# Shaping a nanobody against a TonB C-terminal domain

A tyrosine in a short helix marks this site on a bacterial TonB C-terminal domain-containing protein. The binder is a nanobody. Its structures and binding effects are computed, not measured, and could be mistaken.

Target: MFSDARYDAAYLHNPEPPYPPMSKKMRETGRVTLRVFVLASGSAGKVEIKNSSGFARLDESARTTVLEKWRFVPARRGNENVDAWVNLSVSFNLRS

Starting nanobody: EVQLVESGGGLVQAGGSLRLSCVASGITVEDNPIAWYRQPPGNERDWVATIVGDVTIYADSVKGRFTVSRDNAKNTLYLQMNSLEPEDTATYYCWDYKSKIWGQGTLVTVSS

In silico complex, binder last:
Amino acid sequence: MFSDARYDAAYLHNPEPPYPPMSKKMRETGRVTLRVFVLASGSAGKVEIKNSSGFARLDESARTTVLEKWRFVPARRGNENVDAWVNLSVSFNLRS
Amino acid sequence: EVQLVESGGGLVQAGGSLRLSCVASGITVEDNPIAWYRQPPGNERDWVATIVGDVTIYADSVKGRFTVSRDNAKNTLYLQMNSLEPEDTATYYCWDYKSKIWGQGTLVTVSS
């Protein structure tokens, strides 16, 4: 049996990527979709931008935070943790 | 019924080490996301670490100093605390995310 990597459970305590101050000043908003290579250890091994928010500062905040700060429940095949890709999105909204 | 019992707390000098235990009944520690939290005197409970499956995750304030491990045969979690500082003084608790049960806590006091 195969199960996908998980990133959104409360017990992982993954921090929201910081809203870049210049992006707030410039009123940049959007959603970035990342493609994350989740290692069997639960760390992000690679983080790629799949769909840009349209603004490099937002994209980079999301990418670096996920790469450096996020932990995952790794994908499983049977009883074994395995490396696998997962897609996830981060939204930057000024009203939140 | 789910029960978590912490032990191993005590008084330790700054720079020292201490190992806490959390013995579970009514759940298996292997199958449940379980965390260590701590409550400093006069403050709210702060998250310390989580173990889920083979993955351990740590708060920034304890990374490199604290290690969580598990003994499935004894249904027990451990928190190894090294390089202790006075700021680590707190009552330490286990928390089971599925059942939402806290342990009773074990007091750790770090003196300077």

Numbering is sequential along each chain, not an antibody scheme. Initially, binder P33, T50, V52 and Y97 surround that tyrosine, target Y11, while the nanobody's CDR2 loop also reaches target L12, R71, V73, P74 and N81. Each candidate makes replacements in the best design so far, the parent.

## Candidate 1

Does I57W, in CDR2, at least match the parent? No, its predicted binding falls short. Isoleucine touches target L12 and R71. The larger tryptophan keeps R71, trades L12 for G42 and S43, and hydrogen-bonds to the F72 backbone. The added contacts do not explain the decline.

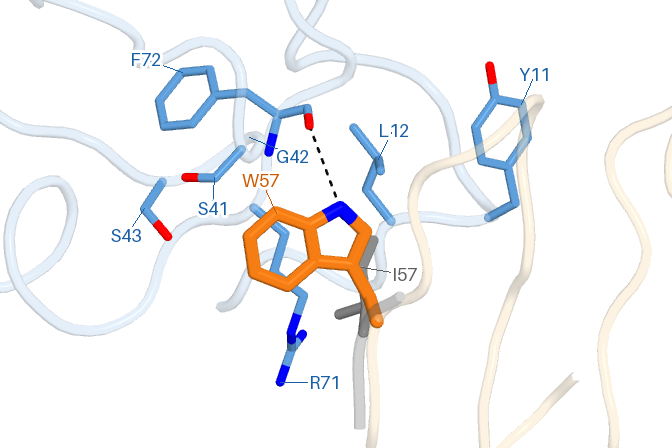
I57W near target L12, G42, R71 and F72, with the old side chain gray, the new one orange and target residues blue. Throughout, dashed lines are the polar contacts of just the one model drawn; the discussion ignores those that don't recur across predictions.

## Candidate 2

Does Y97F, in CDR3, raise, lower or preserve binding? It lowers predicted binding. Phenylalanine still touches target Y11 but lacks the hydroxyl that bonded to H13, and binder D54 loses its bond to target N81. Either loss might contribute in this parent.

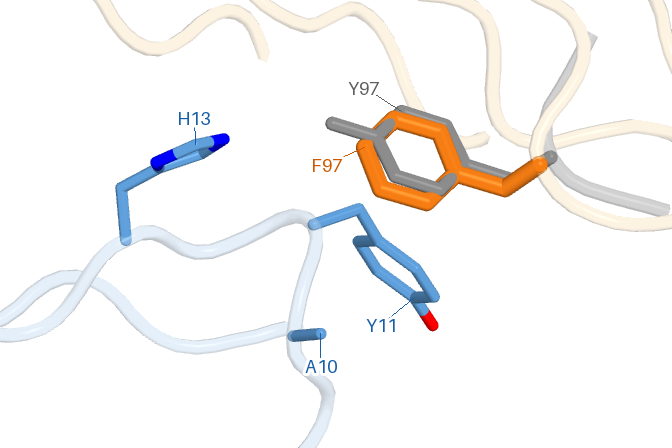
Y97F near target A10, Y11 and H13.

## Candidate 3

Does D54N with I57G bind more or less avidly than the parent? Far less avidly, the prediction says. No reliable binding arrangement emerges. These CDR2 replacements remove the charge beside target N81 and the side chain against L12 and R71, and their effects cannot be separated.

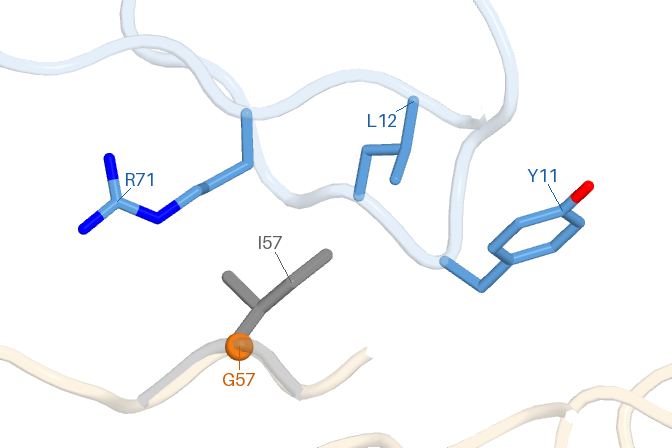
I57G laid onto the parent's pose, near target Y11, L12 and R71.

## Candidate 4

True or false: G53N with I57W binds about as well as the parent? False, it is predicted to bind better. Glycine had no steady contact, whereas N53 rests against target V73 and R76 and hydrogen-bonds through its backbone to R76 and N81. W57 meets target G42 and R71 and bonds to the F72 backbone.

The pose shifts: binder D54 releases target N81, while framework residues Y37 and W47 engage target H13 and R71, respectively. Since I57W alone fared worse, G53N makes the difference, perhaps by anchoring the loop. This becomes the parent.

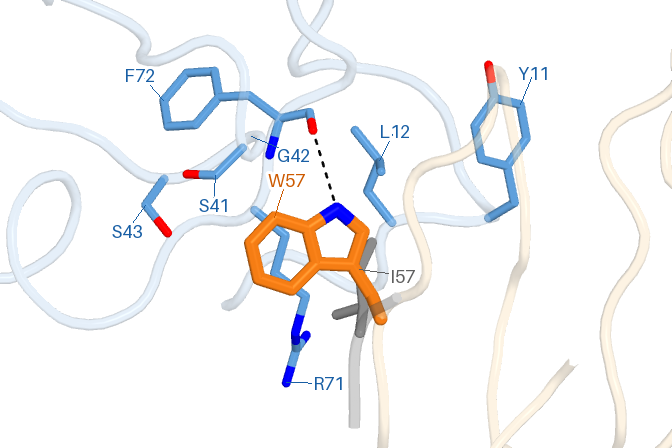
I57W near target L12, G42, R71 and F72.

## Candidate 5

Is W95M with K98D at least as good as the parent? Yes, predicted binding is about the same. Neither CDR3 position steadily touches the target before or after, though binder W57 gains target S43. The parent stays.

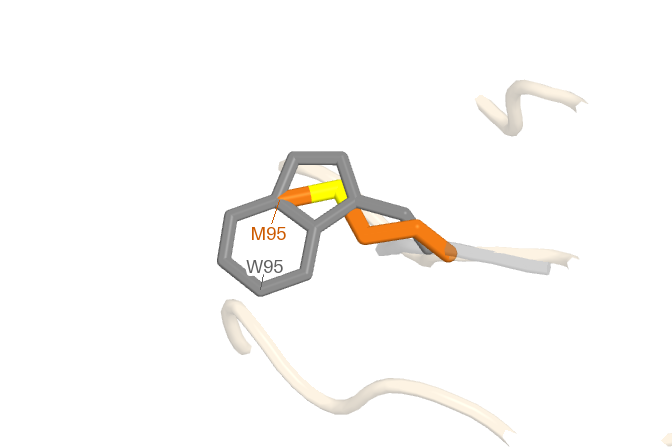
W95M, with no target residue close enough to draw.

## Candidate 6

Does K98D alone strengthen, weaken or preserve binding? It greatly weakens predicted binding. Neither lysine nor aspartate makes a steady target contact, so contacts cannot explain the cost of reversing this charge. Comparison with candidate 5 suggests that W95M offsets it.

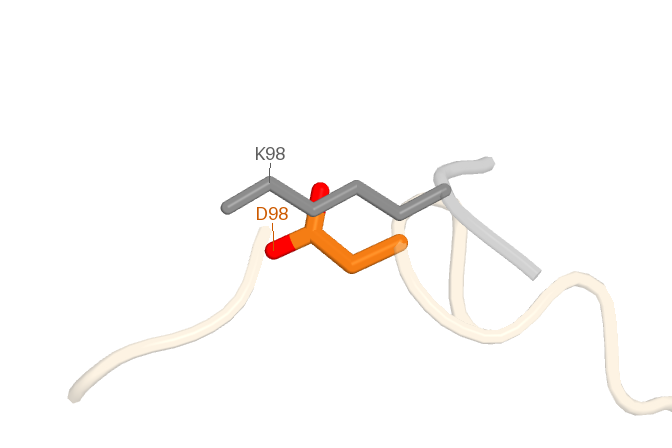
K98D, with no target residue close enough to draw.

## Candidate 7

Is binding tighter or looser with N53I and Y97F? It is predicted to be far looser, and the complex cannot be modelled reliably. Branched isoleucine may disturb the backbone bonds to target R76 and N81, but the hydroxyl facing H13 disappears too, so the cause is uncertain.

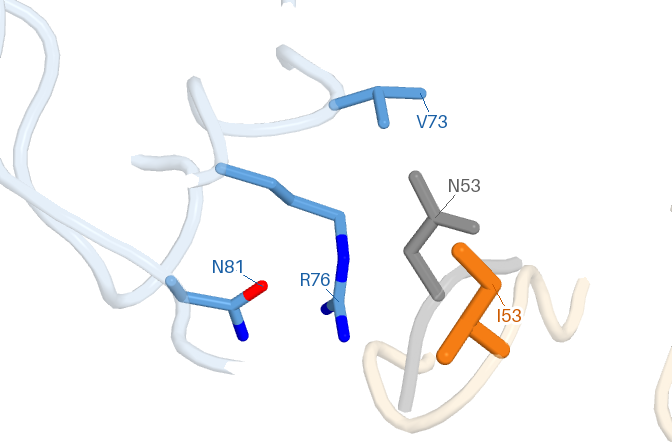
N53I near target V73, R76 and N81.

## Candidate 8

Is it true that P33A with N53Y binds about like the parent? No, it is expected to bind far worse. In CDR1, alanine still touches target Y11. Y53 keeps target V73, R76 and the N81 bond but loses the backbone bond to R76. Binder W57 also loses its bond to target F72, and binder Y37 its packing against target H13. The bulky ring may displace CDR2, though losing the rigid proline could matter too.

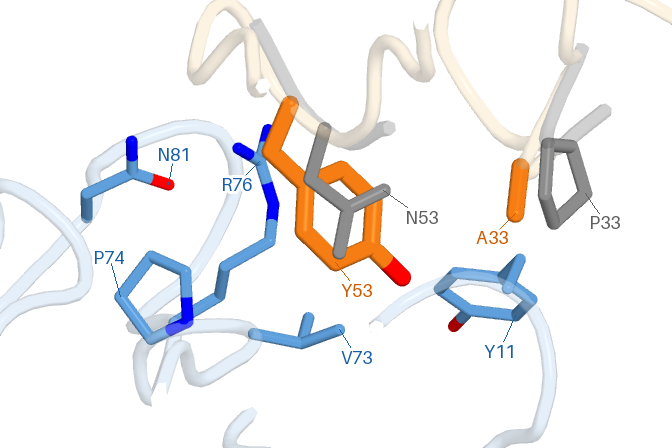
N53Y and P33A near target Y11, V73, R76 and N81.

## Candidate 9

Does W57I with Y97F meet the parent's standard? No, it falls short in the prediction. Isoleucine returns to target L12 and keeps R71 but gives up G42 and the F72 bond, while F97 cannot bond to H13. Binder V55 gains target G42, but Y37 and W47 lose their links to target H13 and R71, respectively. Neither replacement can be singled out.

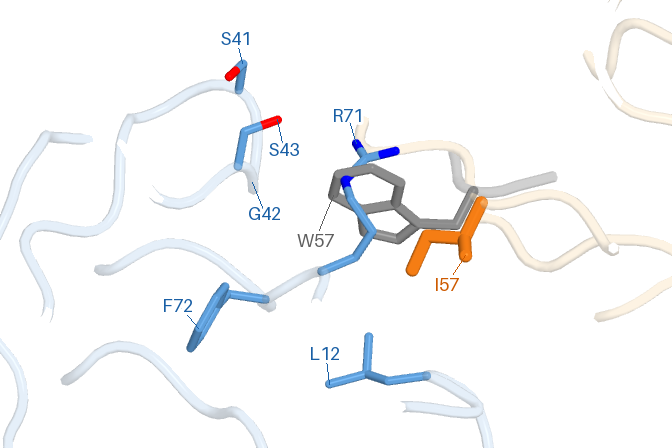
W57I near target L12, G42, R71 and F72.

## Candidate 10

Does Y58G, in CDR2, raise, lower or maintain binding? It lowers computed binding. Both residues only graze target R71, yet binder Y37 loses its packing against target H13. The tyrosine may support the binding surface indirectly.

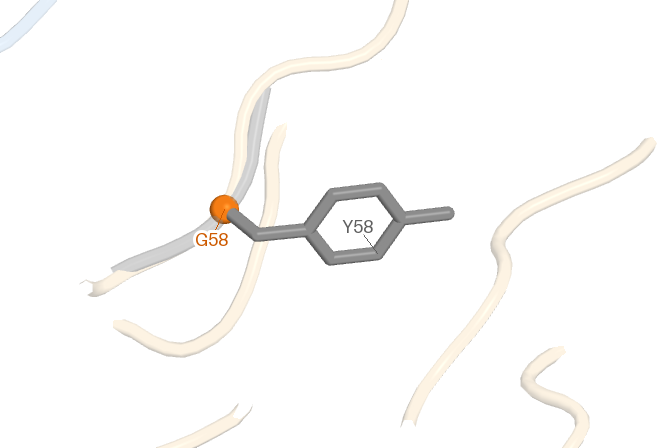
Y58G, with no target residue close enough to draw.

## Candidate 11

Does W95M with Y97W bind more or less avidly? More avidly, by prediction. W97 gives up the hydrogen bond to target H13, but its broader ring touches A10 as well as Y11. Position 95 remains without steady contact, and binder W57 gains target S43. Neither replacement is tested alone, so credit is uncertain. Both enter the new parent.

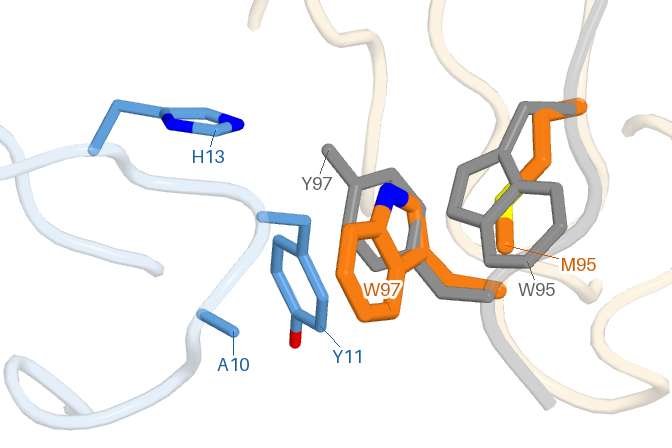
Y97W and W95M near target A10, Y11 and H13.

## Candidate 12

True or false: P33L with N53H binds about as well as the parent? False, modelled binding is far worse. Leucine still meets target Y11. Histidine keeps contact with R76 and the N81 bond but loses V73 and the backbone bond to R76. As in candidate 8, a ring at 53 may fit poorly, but P33 again changes alongside it.

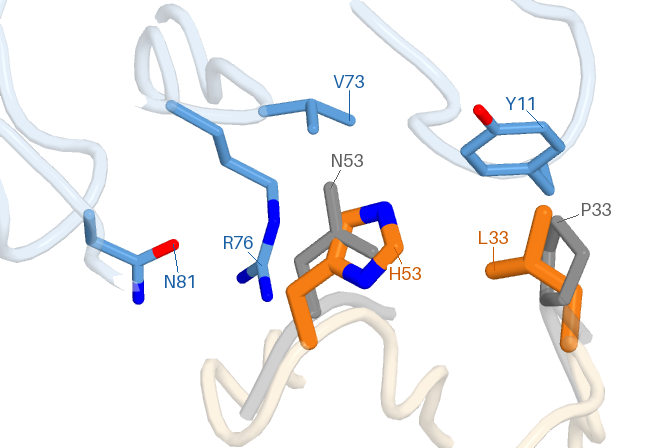
N53H and P33L near target Y11, V73, R76 and N81.

## Candidate 13

Does W97G at least equal the parent? Yes, it surpasses it in predicted binding. Tryptophan lay against target A10 and Y11, while glycine merely brushes Y11. Contacts do not explain the gain, although glycine might relieve strain in CDR3. Evidently neither a ring nor a bond to H13 is required here. This becomes the parent.

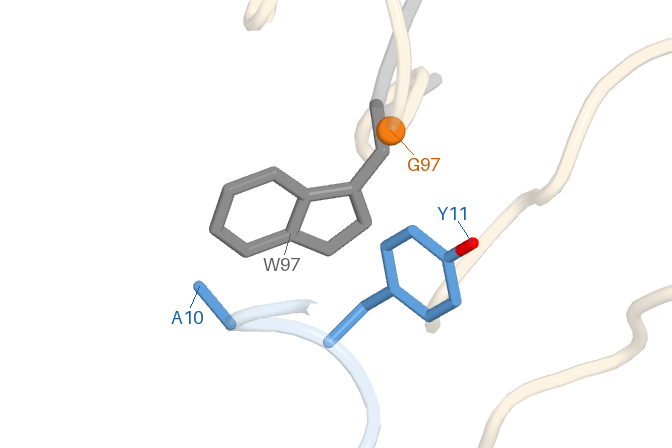
W97G near target A10 and Y11.

## Candidate 14

Do V52P and Y58K together raise, lower or preserve binding? They sharply lower predicted binding, leaving no dependable pose. V52 bridged target Y11 and V73, and proline may distort CDR2 there. Losing Y58, which skims target R71, was already costly in candidate 10, so either replacement could contribute.

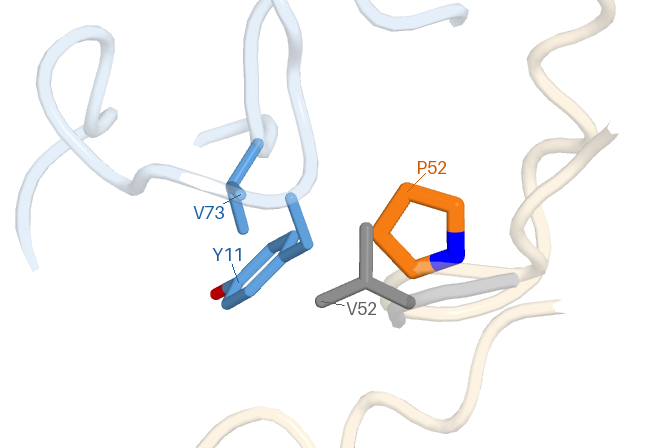
V52P laid onto the parent's pose, near target Y11 and V73.

## Candidate 15

Is P33K with V55R a more or less avid binder? It is predicted to be far less avid, with no trustworthy placement on the target. Long, positive side chains replace compact, nonpolar ones against target Y11 (binder 33) and S41 and P74 (binder 55). Burying either charge could be costly.

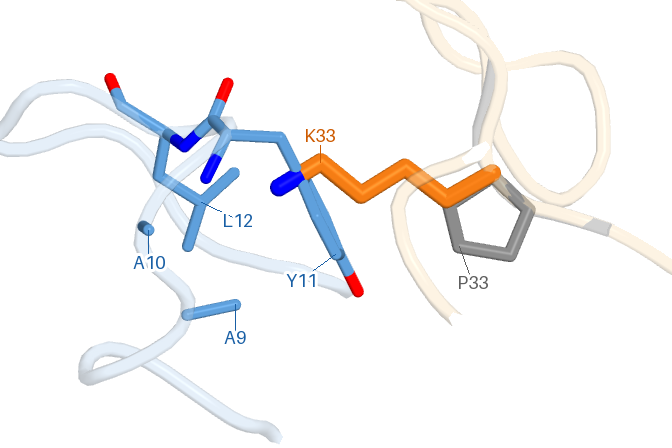
P33K laid onto the parent's pose, near target A10, Y11 and L12.

## Candidate 16

Is it true that V55N leaves binding about equal? No, computed binding is far worse. Asparagine keeps target S41 but loses P74. Binder W57 gains target L12, yet binder N53 loses target V73 and its backbone bonds to R76 and N81. Valine's nonpolar fit against P74 probably helps seat the loop, which would also fit candidate 15.

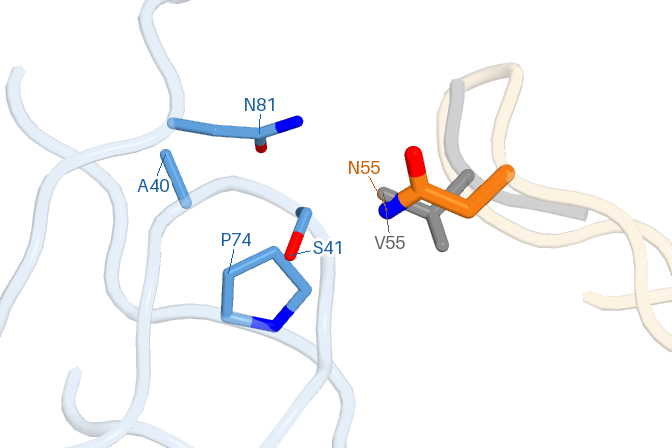
V55N near target A40, S41, P74 and N81.

## Candidate 17

Does T50M, in CDR2, keep up with the parent? No, predicted binding falls far short. Methionine touches target Y11 and adds L12, but lacks threonine's hydroxyl for bonding to the Y11 backbone. Binder V52 also loses target Y11, and W57 its bond to target F72. The longer side chain may push its neighbors out of place.

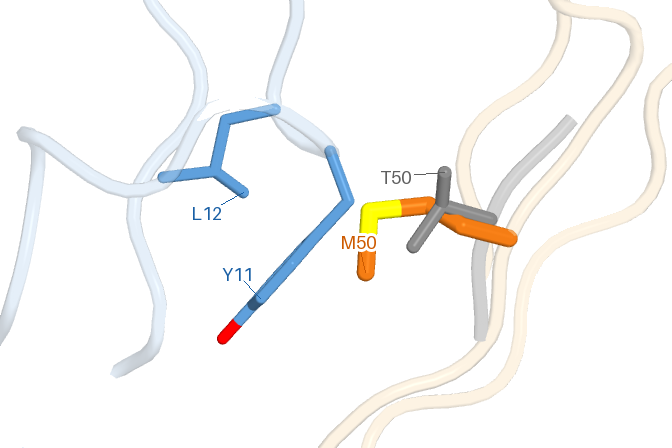
T50M near target Y11 and L12.

## What this target wants

Candidate 13 is the best design overall, carrying G53N, I57W, W95M and Y97G. It is predicted to bind far better than the starting nanobody, with a confidently modelled interface.

Final nanobody: EVQLVESGGGLVQAGGSLRLSCVASGITVEDNPIAWYRQPPGNERDWVATIVNDVTWYADSVKGRFTVSRDNAKNTLYLQMNSLEPEDTATYYCMDGKSKIWGQGTLVTVSS

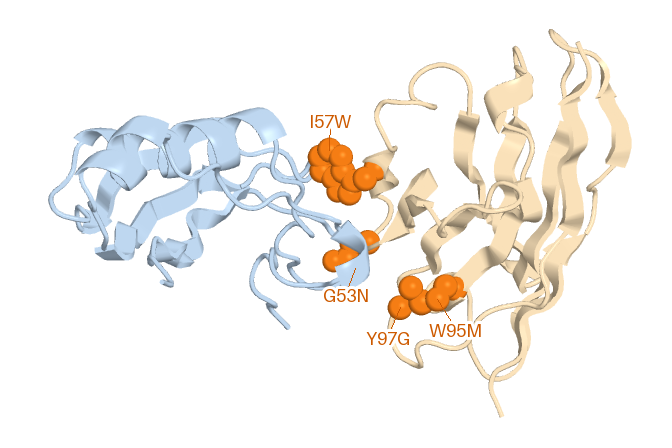
The final complex, with the target pale blue, the binder pale orange and side chains that differ from the start as orange spheres.

The predictions favor an interface carried mainly by CDR2. Around target Y11, they favor compact binder residues: P33, V52 and T50, whose hydroxyl bonds to the target backbone. Binder N53 bonds through its backbone to target R76 and N81, acidic D54 forms a salt bridge with R76, and nonpolar V55 sits against S41 and P74. With N53 present, the preferred designs have a large aromatic W57 covering target G42, S43 and R71 and bonding to the F72 backbone. Framework aromatics Y37 and W47 hold target H13.

In CDR3, the predictions favor glycine at 97, tested only alongside M95. They disfavor a long side chain at 50, a polar one at 55, stripping away Y58 and introducing K98D alone. Bulkier residues at 53 and replacements of P33 or V52 also fare poorly, though only tested in pairs. Additional contacts alone do not ensure better predicted binding.